Student: The site on 2-isopropylmalate synthase poses an awkward chemical problem. It is studded with arginines, which call for acids, yet between them lie greasy patches and exposed backbone that call for something else. How does a small helical protein satisfy all of that at once?

The target's sequence: MKFRSQVEPPEPMRGLEVPPEVVAALGGGARPPVTITVNGHSWKSRVAILRGRHLLGLSIANRRAAGVEIGEEVEVELELDTEPRVVAEPPDFARALDDDPLARAAYDDLTQSRKREHVRAVESAKKPETRRRRIEKVIATLRG
The starting binder's sequence: NILIEIAMKIIKKLKKIARKIMKRSNPEEKKKDKKFLKEFEEIELNLEDLEEDSDSDDEDEREERMENFIEFMKNAIEIYEDLIKSVRKRKR

In silico complex, binder last:
């Protein structure tokens, strides 16, 4: 869906207002998750409702990346974010989980929040030995 | 996220205050009170969405969520201030 919106100042929310008819046409409810594209820059967010207005947040980083200024009218492309809510497992982490059925079962029962915490801890390790130790720690934690 | 959990508890309390005020309101005042209650409910829903989305791996998405959280709480303060002004203008 394409529409034009003026980049708003920080109050009520730094961002872009979405016309109600656009939100309805997306078909994902009143506050759907979306992919936003402005000036060729895309990011993921969710429609928020503040005082009856449908708003998309526009962080300082995304505003700069899109090359827009407060007060500027821009063309906004909006699409539902229908990507499955699956937390990608790094191959080495997935193998470690699959090699330990109790840990795998415990991991599969975790919320997306918890799964992402573990993946982040593994992926933030810069050295292979550190990465291996973090995977082992996660496995041990899941079994205890 | 503990900050989001605390924020939701605060919004629930603000909603309770609005409901107590509404019980003592005449029909015209109740229309305004329902609007304030709806606005607090919108913020509560926005916070629930933030909590669900907080598991994203993308650092830019995390920064946007934090900035959005701050704006939601600023709006909650403004809504509460407007509610208090509305009550102060009522003749009892």
């Amino acid at each position: 869906m394409k529409f034009r919106s003026q980049v708003e100042p920080p109050e009520p929310m730094r961002g872009l207002e979405v016309p109600p008819e656009v939100v309805a046409a997306l078909g994902g409810g009143a506050r759907p998750p979306v992919t936003i594209t402005v000036n060729g820059h895309s990011w993921k967010s969710r429609v928020a409702i503040l005082r009856g207005r449908h708003l998309l947040g526009l962080s300082i980083a995304n505003r700069r990346a899109a090359g827009v200024e407060i007060g500027e009218e821009v063309e906004v492309e909006l699409e539902l974010d229908t990507e499955p809510r699956v937390v990608a497992e790094p191959p080495d982490f997935a193998r470690a989980l699959d090699d330990d059925p109790l840990a795998r079962a415990a991991y599969d029962d975790l919320t997306q929040s918890r799964k992402r915490e573990h993946v982040r801890a593994v992926e933030s390790a810069k050295k292979p030995e550190t990465r291996r130790r973090r995977i082992e720690k996660v496995i041990a934690t899941l079994r205890g | 996220n503990i900050l989001i959990e605390i924020a939701m508890k605060i919004i629930k309390k603000l909603k309770k205050i609005a409901r107590k005020i509404m019980k003592r309101s005449n029909p015209e005042e109740k229309k305004k009170d329902k609007k304030f209650l709806k606005e607090f409910e919108e913020i509560e829903l926005n916070l629930e969405d933030l909590e669900e989305d907080s598991d994203s791996d993308d650092e830019d998405e995390r920064e946007e969520r934090m900035e959005n959280f701050i704006e939601f709480m600023k709006n909650a303060i403004e809504i509460y201030e407007d509610l208090i002004k509305s009550v102060r203008k009522r003749k009892r």

Tutor: By placing each kind of side chain opposite the right neighbor. Two binder helices do most of the work. On the target, Arg14, Arg31, Arg46, Arg51, Arg85, Arg114 and Arg116 supply positive charge, while Met13, Ala48 and Leu50 form a greasy strip. Keep in mind that the structures and the outcomes here are all computed; no assay has measured any of this binding.

Student: The first candidate is D55K, near the end of the binder's helix 2. Asp55 contacts the target's Gln112, Ser113 and Arg116. Its side chain hydrogen-bonds to the backbone of Ser113, and its own backbone bonds to Arg116. What happens with a lysine there?

Tutor: The modelled interface improves, so D55K is carried forward. The local contacts don't explain why: Lys55 only grazes Arg116, and the binder's Asp53 loses its salt bridge with Arg85. Elsewhere, Glu71 gains a salt bridge with Arg14 and Glu61 settles against Lys44, which may compensate.

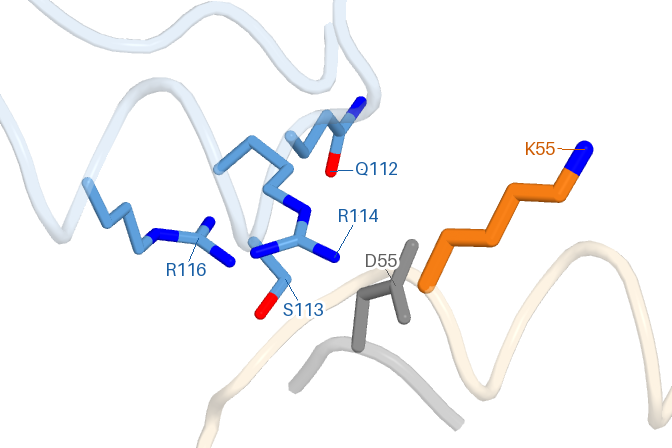
D55K near the target's Gln112, Ser113, Arg114 and Arg116, with the old side chain gray, the new one orange and the target's residues blue. Only one of the repeated predictions is pictured each time, with dashes for its possible hydrogen bonds; a bond that most other predictions lack is treated as absent in the text.

Student: Next is E42Y, in the middle of helix 2. In the current lead, Glu42 lies against the target's Ile49, and its side chain hydrogen-bonds to the backbone of Arg51 and Gly52. Could an aromatic ring do as well?

Tutor: Computed binding goes down by a wide margin, and D55K alone remains the lead. Tyr42 reaches Met13, Ala48, Leu50, Leu55 and Gly57, but only in a different pose. The likely reason is that tyrosine is bulkier and lacks the acid's negative charge.

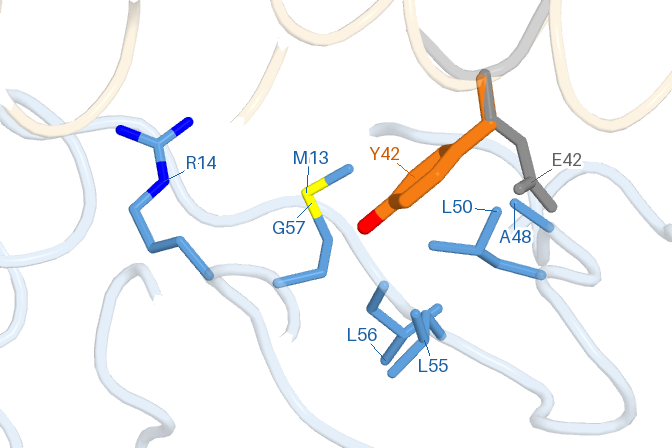
E42Y with the target's Met13, Arg14, Ala48, Leu50, Leu55, Leu56 and Gly57.

Student: On helix 3, E67Q removes a charge. Glu67 forms a salt bridge with the target's Arg14, touches Ser59 and hydrogen-bonds through its side chain to the backbone of Ile60. How much does that charge matter?

Tutor: Less than you might expect: the modelled interface is about level with the current lead, which stays in place. Gln67 makes only slight contact with Arg14, and Glu71's salt bridge to the same arginine disappears too. Perhaps neither salt bridge is decisive, since the rest of the interface holds without them.

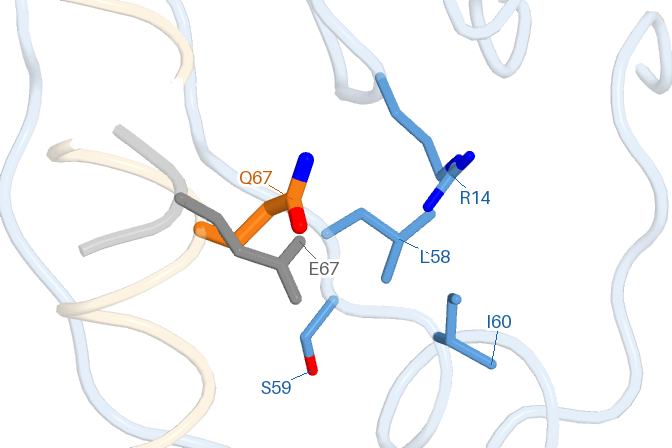
E67Q beside the target's Arg14, Leu58, Ser59 and Ile60.

Student: The next candidate combines N46W, S56Q and E71Q. Asn46 rests on the target's Ala48 and its side chain bonds to the backbone of Ile49. Ser56, in the loop, just reaches Arg116. Glu71 touches Met13 and pairs with Arg14.

Tutor: The modelled interface deteriorates, and the lead is unchanged. Trp46 still covers Ala48 but loses the hydrogen bond, Gln56 has no steady contact, and Gln71 keeps Met13 without the salt bridge. Lost polar contacts are a plausible cause, though the three mutations can't be separated.

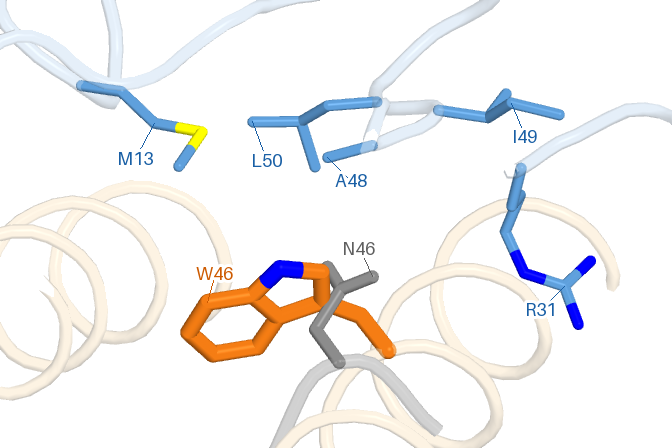
N46W with the target's Met13, Arg31, Ala48, Ile49 and Leu50.

Student: Now E39S, E42K and S56T together. Glu39 packs against the target's Arg51 and forms a salt bridge with it; Glu42 and Ser56 have the contacts we've described.

Tutor: Computed binding goes down sharply, so the lead stands. The model finds no reliable placement for this variant, which leaves no new contacts to read. Two acids near Arg51 are gone and a lysine has arrived, so lost attraction is a reasonable suspicion, but this candidate can't say which mutation is responsible.

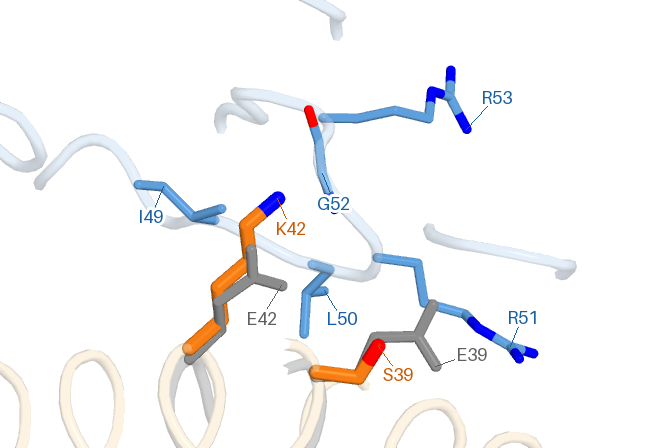
E42K and E39S near the target's Ile49, Leu50, Arg51, Gly52 and Arg53.

Student: What about I43F? Ile43, on helix 2, sits against the target's Leu50, and phenylalanine is also greasy.

Tutor: Even so, the modelled interface deteriorates severely, and isoleucine stays. Phe43 still meets Leu50, but the neighboring Glu42 loses its hydrogen bonds to the backbone of Arg51 and Gly52. The larger ring may crowd that stretch of the helix.

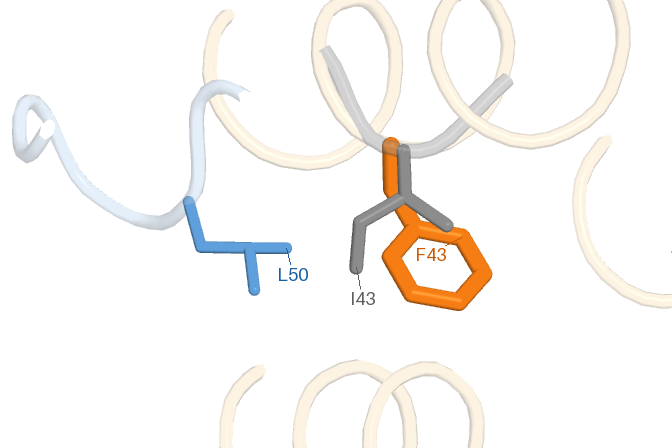
I43F against the target's Leu50.

Student: Then I43L is a gentler test at that position: same Leu50 neighbor, same number of atoms, different branching.

Tutor: It fares no better against the lead: computed binding drops a long way, and the mutation is not kept. Leu43 hardly reaches Leu50, the pose shifts, and contacts from Glu42, Asn46 and Asp53 are lost. With phenylalanine also disfavored, the position seems sensitive to side-chain shape, not just greasiness.

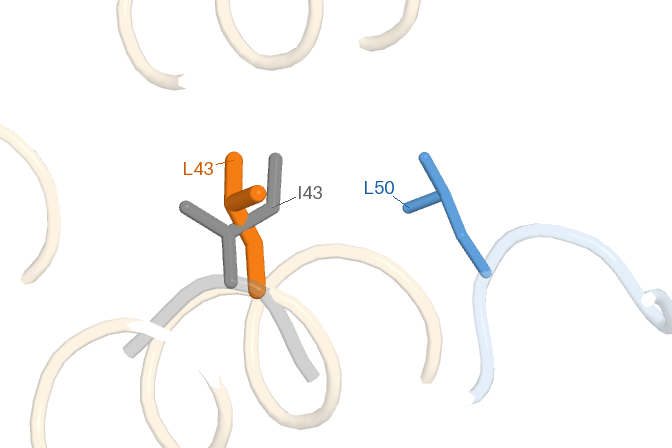
I43L against the target's Leu50.

Student: E42K now comes alone. The glutamate it replaces still touches Ile49 and bonds to the backbone of Arg51 and Gly52.

Tutor: Alone, it is enough to make the modelled interface deteriorate drastically, and the lead keeps Glu42. Again the model can't settle on a credible arrangement. Swapping a negative charge for a positive one beside Arg51 probably replaces attraction with repulsion. Like tyrosine, lysine also lacks the acid group.

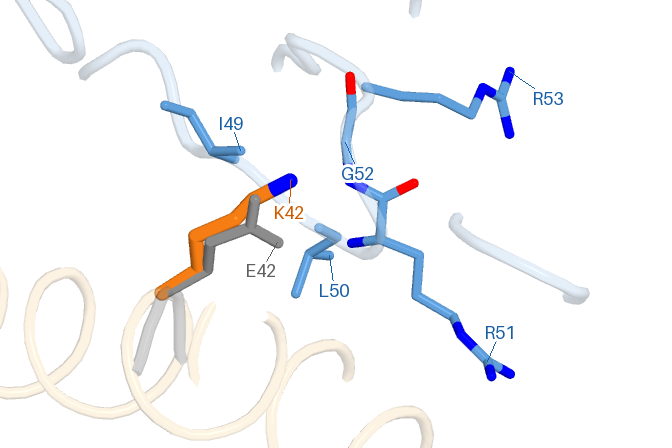
E42K with the target's Ile49, Leu50, Arg51, Gly52 and Arg53.

Student: The next candidate brings in three aromatics: N46Y, S56F and I79Y. Asn46 contacts Ala48 and the backbone of Ile49, Ser56 lightly touches Arg116, and Ile79, on helix 3, lies against Arg51.

Tutor: Computed binding falls far below the lead's, which is retained. No dependable pose emerges, so there are no new contacts to interpret. Three bulky rings at once may be hard to fit, but the blame can't be divided among them.

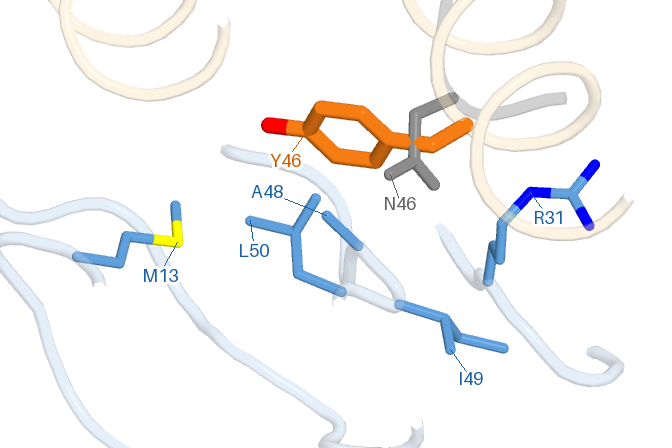
N46Y with the target's Met13, Arg31, Ala48, Ile49 and Leu50.

Student: Another triple: N46M, E64Y and E67I. Asn46 and Glu67 keep the roles already described. Glu64, on helix 3, touches the target's Trp43 and Ser59, and its side chain hydrogen-bonds to Ser59, including its backbone, and to Asn62.

Tutor: The modelled interface deteriorates badly, and none of the three is adopted. Met46 gains greasy contact with Ala48, Ile49 and Leu50. Tyr64 covers Gly57, Leu58 and Ser59 and bonds to the backbone of Leu58, while Ile67 moves onto Pro10. The pose shifts, and Asp53 loses its salt bridge with Arg46. Extra greasy contact apparently doesn't repay the lost polar contacts, though the mutations act together.

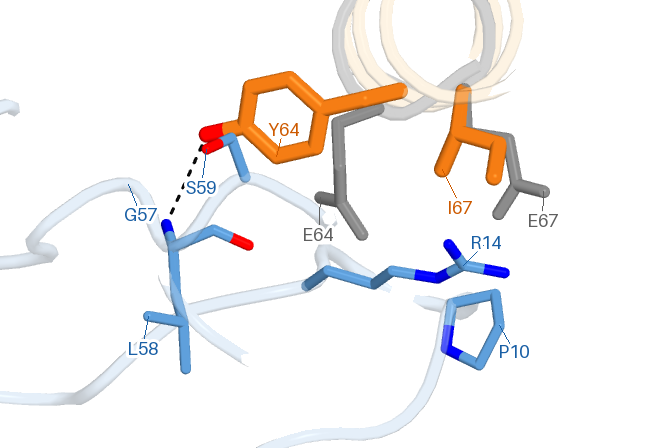
E64Y and E67I with the target's Pro10, Arg14, Gly57, Leu58 and Ser59.

Student: Consider D49N, D53E and E71N. Asp49 forms a salt bridge with the target's Arg31 and touches Arg46, Asp53 pairs with Arg46, and Glu71 contacts Met13 and pairs with Arg14.

Tutor: Computed binding is essentially unchanged, so the lead remains as it was. Asn49 keeps Arg46 but not the salt bridge to Arg31; Glu53 keeps its salt bridge and adds packing; Asn71 keeps only Met13. New hydrogen bonds to Arg31 from Glu42's backbone and from Asn46 may offset the lost charge pairs.

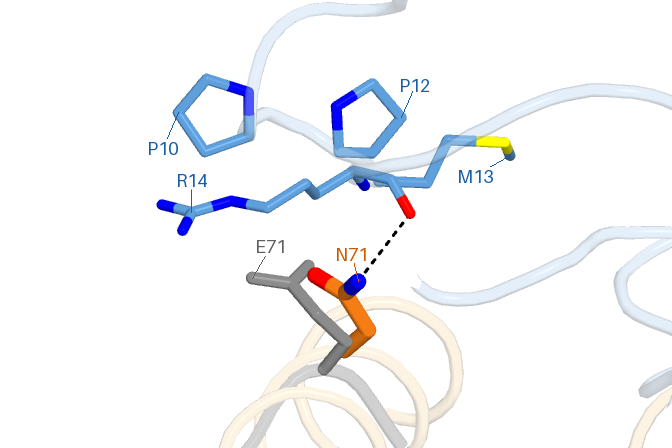
E71N with the target's Pro10, Pro12, Met13 and Arg14.

Student: Here the charges are rearranged differently: D49E, D57K and E71D. Asp49 and Glu71 start with the contacts you've just listed, and Asp57, in the loop, has no steady target contact.

Tutor: The modelled interface improves, and all three mutations join D55K in the current lead. Glu49 pairs with Arg46, packs on it and Thr111, and hydrogen-bonds to Gln112 through both side chain and backbone. Asp71 keeps Met13 and bonds to the backbone of Arg14; Lys57 still touches nothing steadily. Glutamate's longer reach plausibly helps at 49, but the gain belongs to the set.

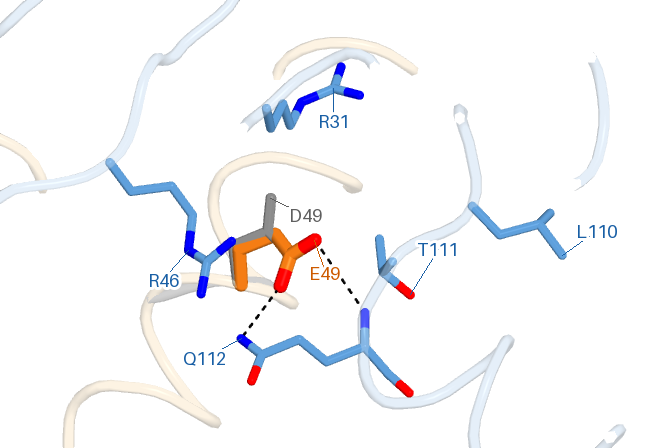
D49E with the target's Arg31, Arg46, Leu110, Thr111 and Gln112.

Student: In that new lead, Leu45 of helix 2 lies against the target's Arg31 and Thr111. Would L45E, an acid among arginines, do more?

Tutor: It makes no real difference to computed binding, and the lead keeps leucine. Glu45 does form salt bridges with Arg31 and Arg114, yet Glu49 loses its own with Arg46. The new attraction may simply be offset by losses nearby.

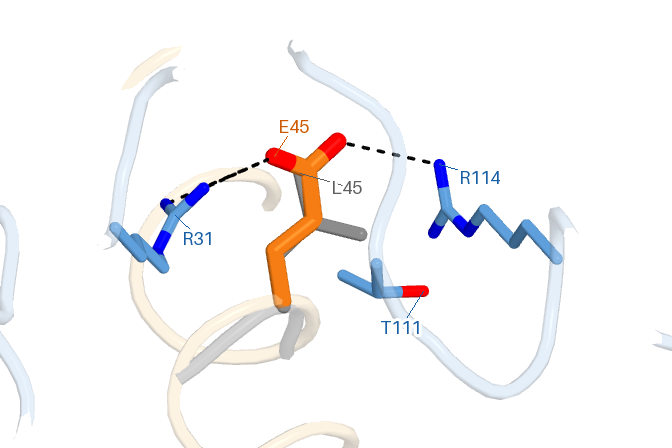
L45E with the target's Arg31, Thr111 and Arg114.

Student: Next, E39D, E64Q and N75F. Glu39 pairs with Arg51. Glu64 now touches Gly57 and hydrogen-bonds to Ser59, Asn62 and the backbone of Leu58 and Ser59. Asn75, on helix 3, packs on Pro12 and Leu50 and bonds to the backbone of Pro12.

Tutor: The modelled interface holds level, and the lead is not replaced. Asp39 keeps its salt bridge, Gln64 keeps a rich set of hydrogen bonds and adds Trp43, and Phe75 exchanges its hydrogen bond for contact with Arg51. Ile43 loses its contact with Leu50, however. Gln64 is still polar, which may be why that region holds.

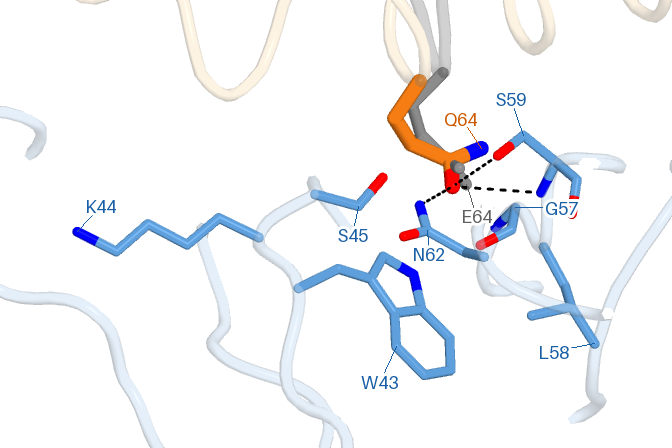
E64Q with the target's Trp43, Lys44, Ser45, Gly57, Leu58, Ser59 and Asn62.

Student: And E39D by itself, with the same Arg51 partner?

Tutor: Computed binding stays about where it was, and the lead keeps glutamate. Asp39 still packs against Arg51 and forms the salt bridge. Both residues carry the same negative charge, which is probably what counts here.

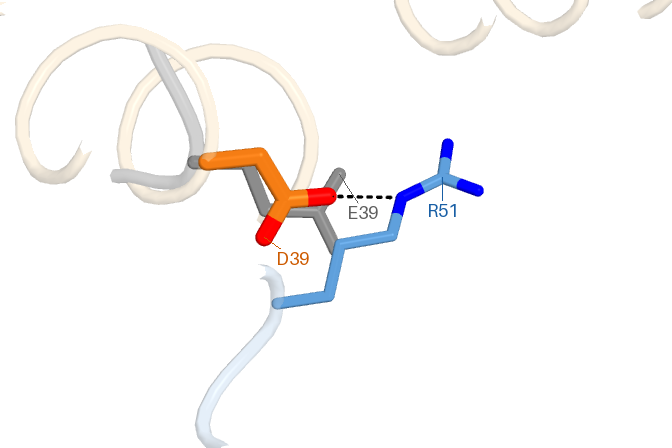
E39D beside the target's Arg51.

Student: The next candidate is E48W, F72I and I79W. Glu48 packs on and hydrogen-bonds to Thr111 and pairs with Arg114. Phe72 covers Met13, Ala48 and Leu50, and Ile79 rests on Arg51.

Tutor: The modelled interface deteriorates dramatically, leaving the lead intact. The binder can't be placed with any certainty, so no replacement contacts are available. Losing an acid near Arg114 and an aromatic ring from the greasy strip could both hurt, but their shares are unknown.

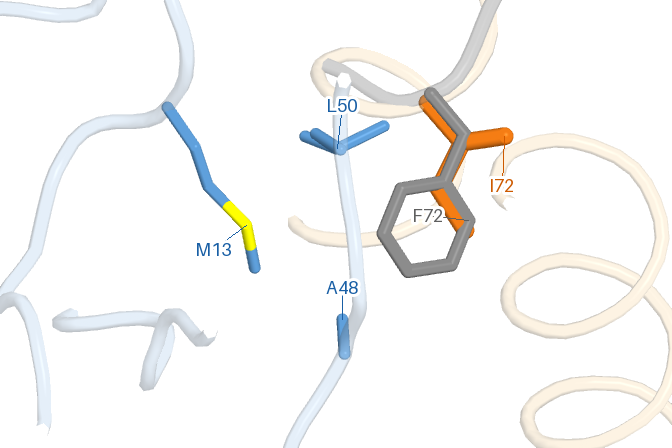
F72I with the target's Met13, Ala48 and Leu50.

Student: What of E64H, F72I and I79D? They replace Glu64's hydrogen-bonding group, Phe72's ring on the greasy strip, and Ile79's contact with Arg51.

Tutor: Computed binding plunges, and the lead is kept. Once more the predicted placement is too uncertain to interpret. F72I also appears in the previous candidate, which makes it a suspect, but it is never isolated.

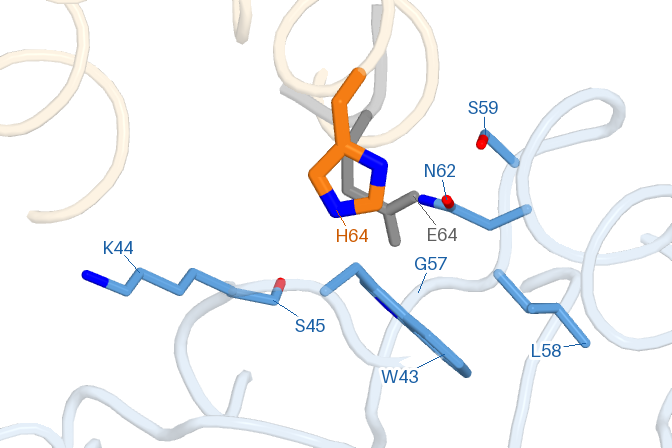
E64H with the target's Trp43, Lys44, Ser45, Gly57, Leu58, Ser59 and Asn62.

Student: So where does that leave the best design?

Tutor: It is the lead carrying D49E, D55K, D57K and E71D. Its computed binding is up by a large margin on the starting design, though real binding remains untested.

The best design's sequence: NILIEIAMKIIKKLKKIARKIMKRSNPEEKKKDKKFLKEFEEIELNLEELEEDSKSKDEDEREERMENFIDFMKNAIEIYEDLIKSVRKRKR

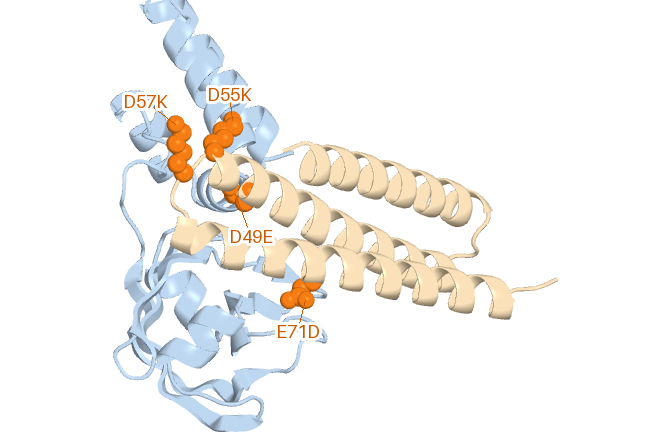
The whole complex, with the target pale blue, the binder pale orange and the side chains that differ from the start shown as orange spheres.

Student: What, then, does this target want from a binder?

Tutor: The predictions favor acids facing the arginines, with a few well-shaped greasy residues between them. Position 42 is the clearest case: keep glutamate, since tyrosine and lysine each fail alone. Position 39 wants an acid, and aspartate serves as well as glutamate. Glutamate at 48 and 49 and aspartate at 53 supply further charge, though asparagine at 49 is tolerated in one combination.

Isoleucine at 43 is best left alone, as both phenylalanine and leucine are strongly disfavored. Phenylalanine at 72 and isoleucine at 79 also look worth keeping, but their replacements are tested only in groups.

Elsewhere there is more freedom. Leucine or glutamate suits 45, and glutamate or glutamine suits 67. At 64, glutamine is tolerated in a group, while tyrosine and histidine appear only in failing ones. Asparagine at 46 is the safer choice, because every group that replaces it does worse. At 71, aspartate belongs to an improving group.

Lysine at 55 is a useful warning: it helps in the predictions although the contacts don't say why. So avoid placing lysine at 42, don't trade polar contacts for bulk without testing, and don't assume that one more salt bridge means stronger predicted binding.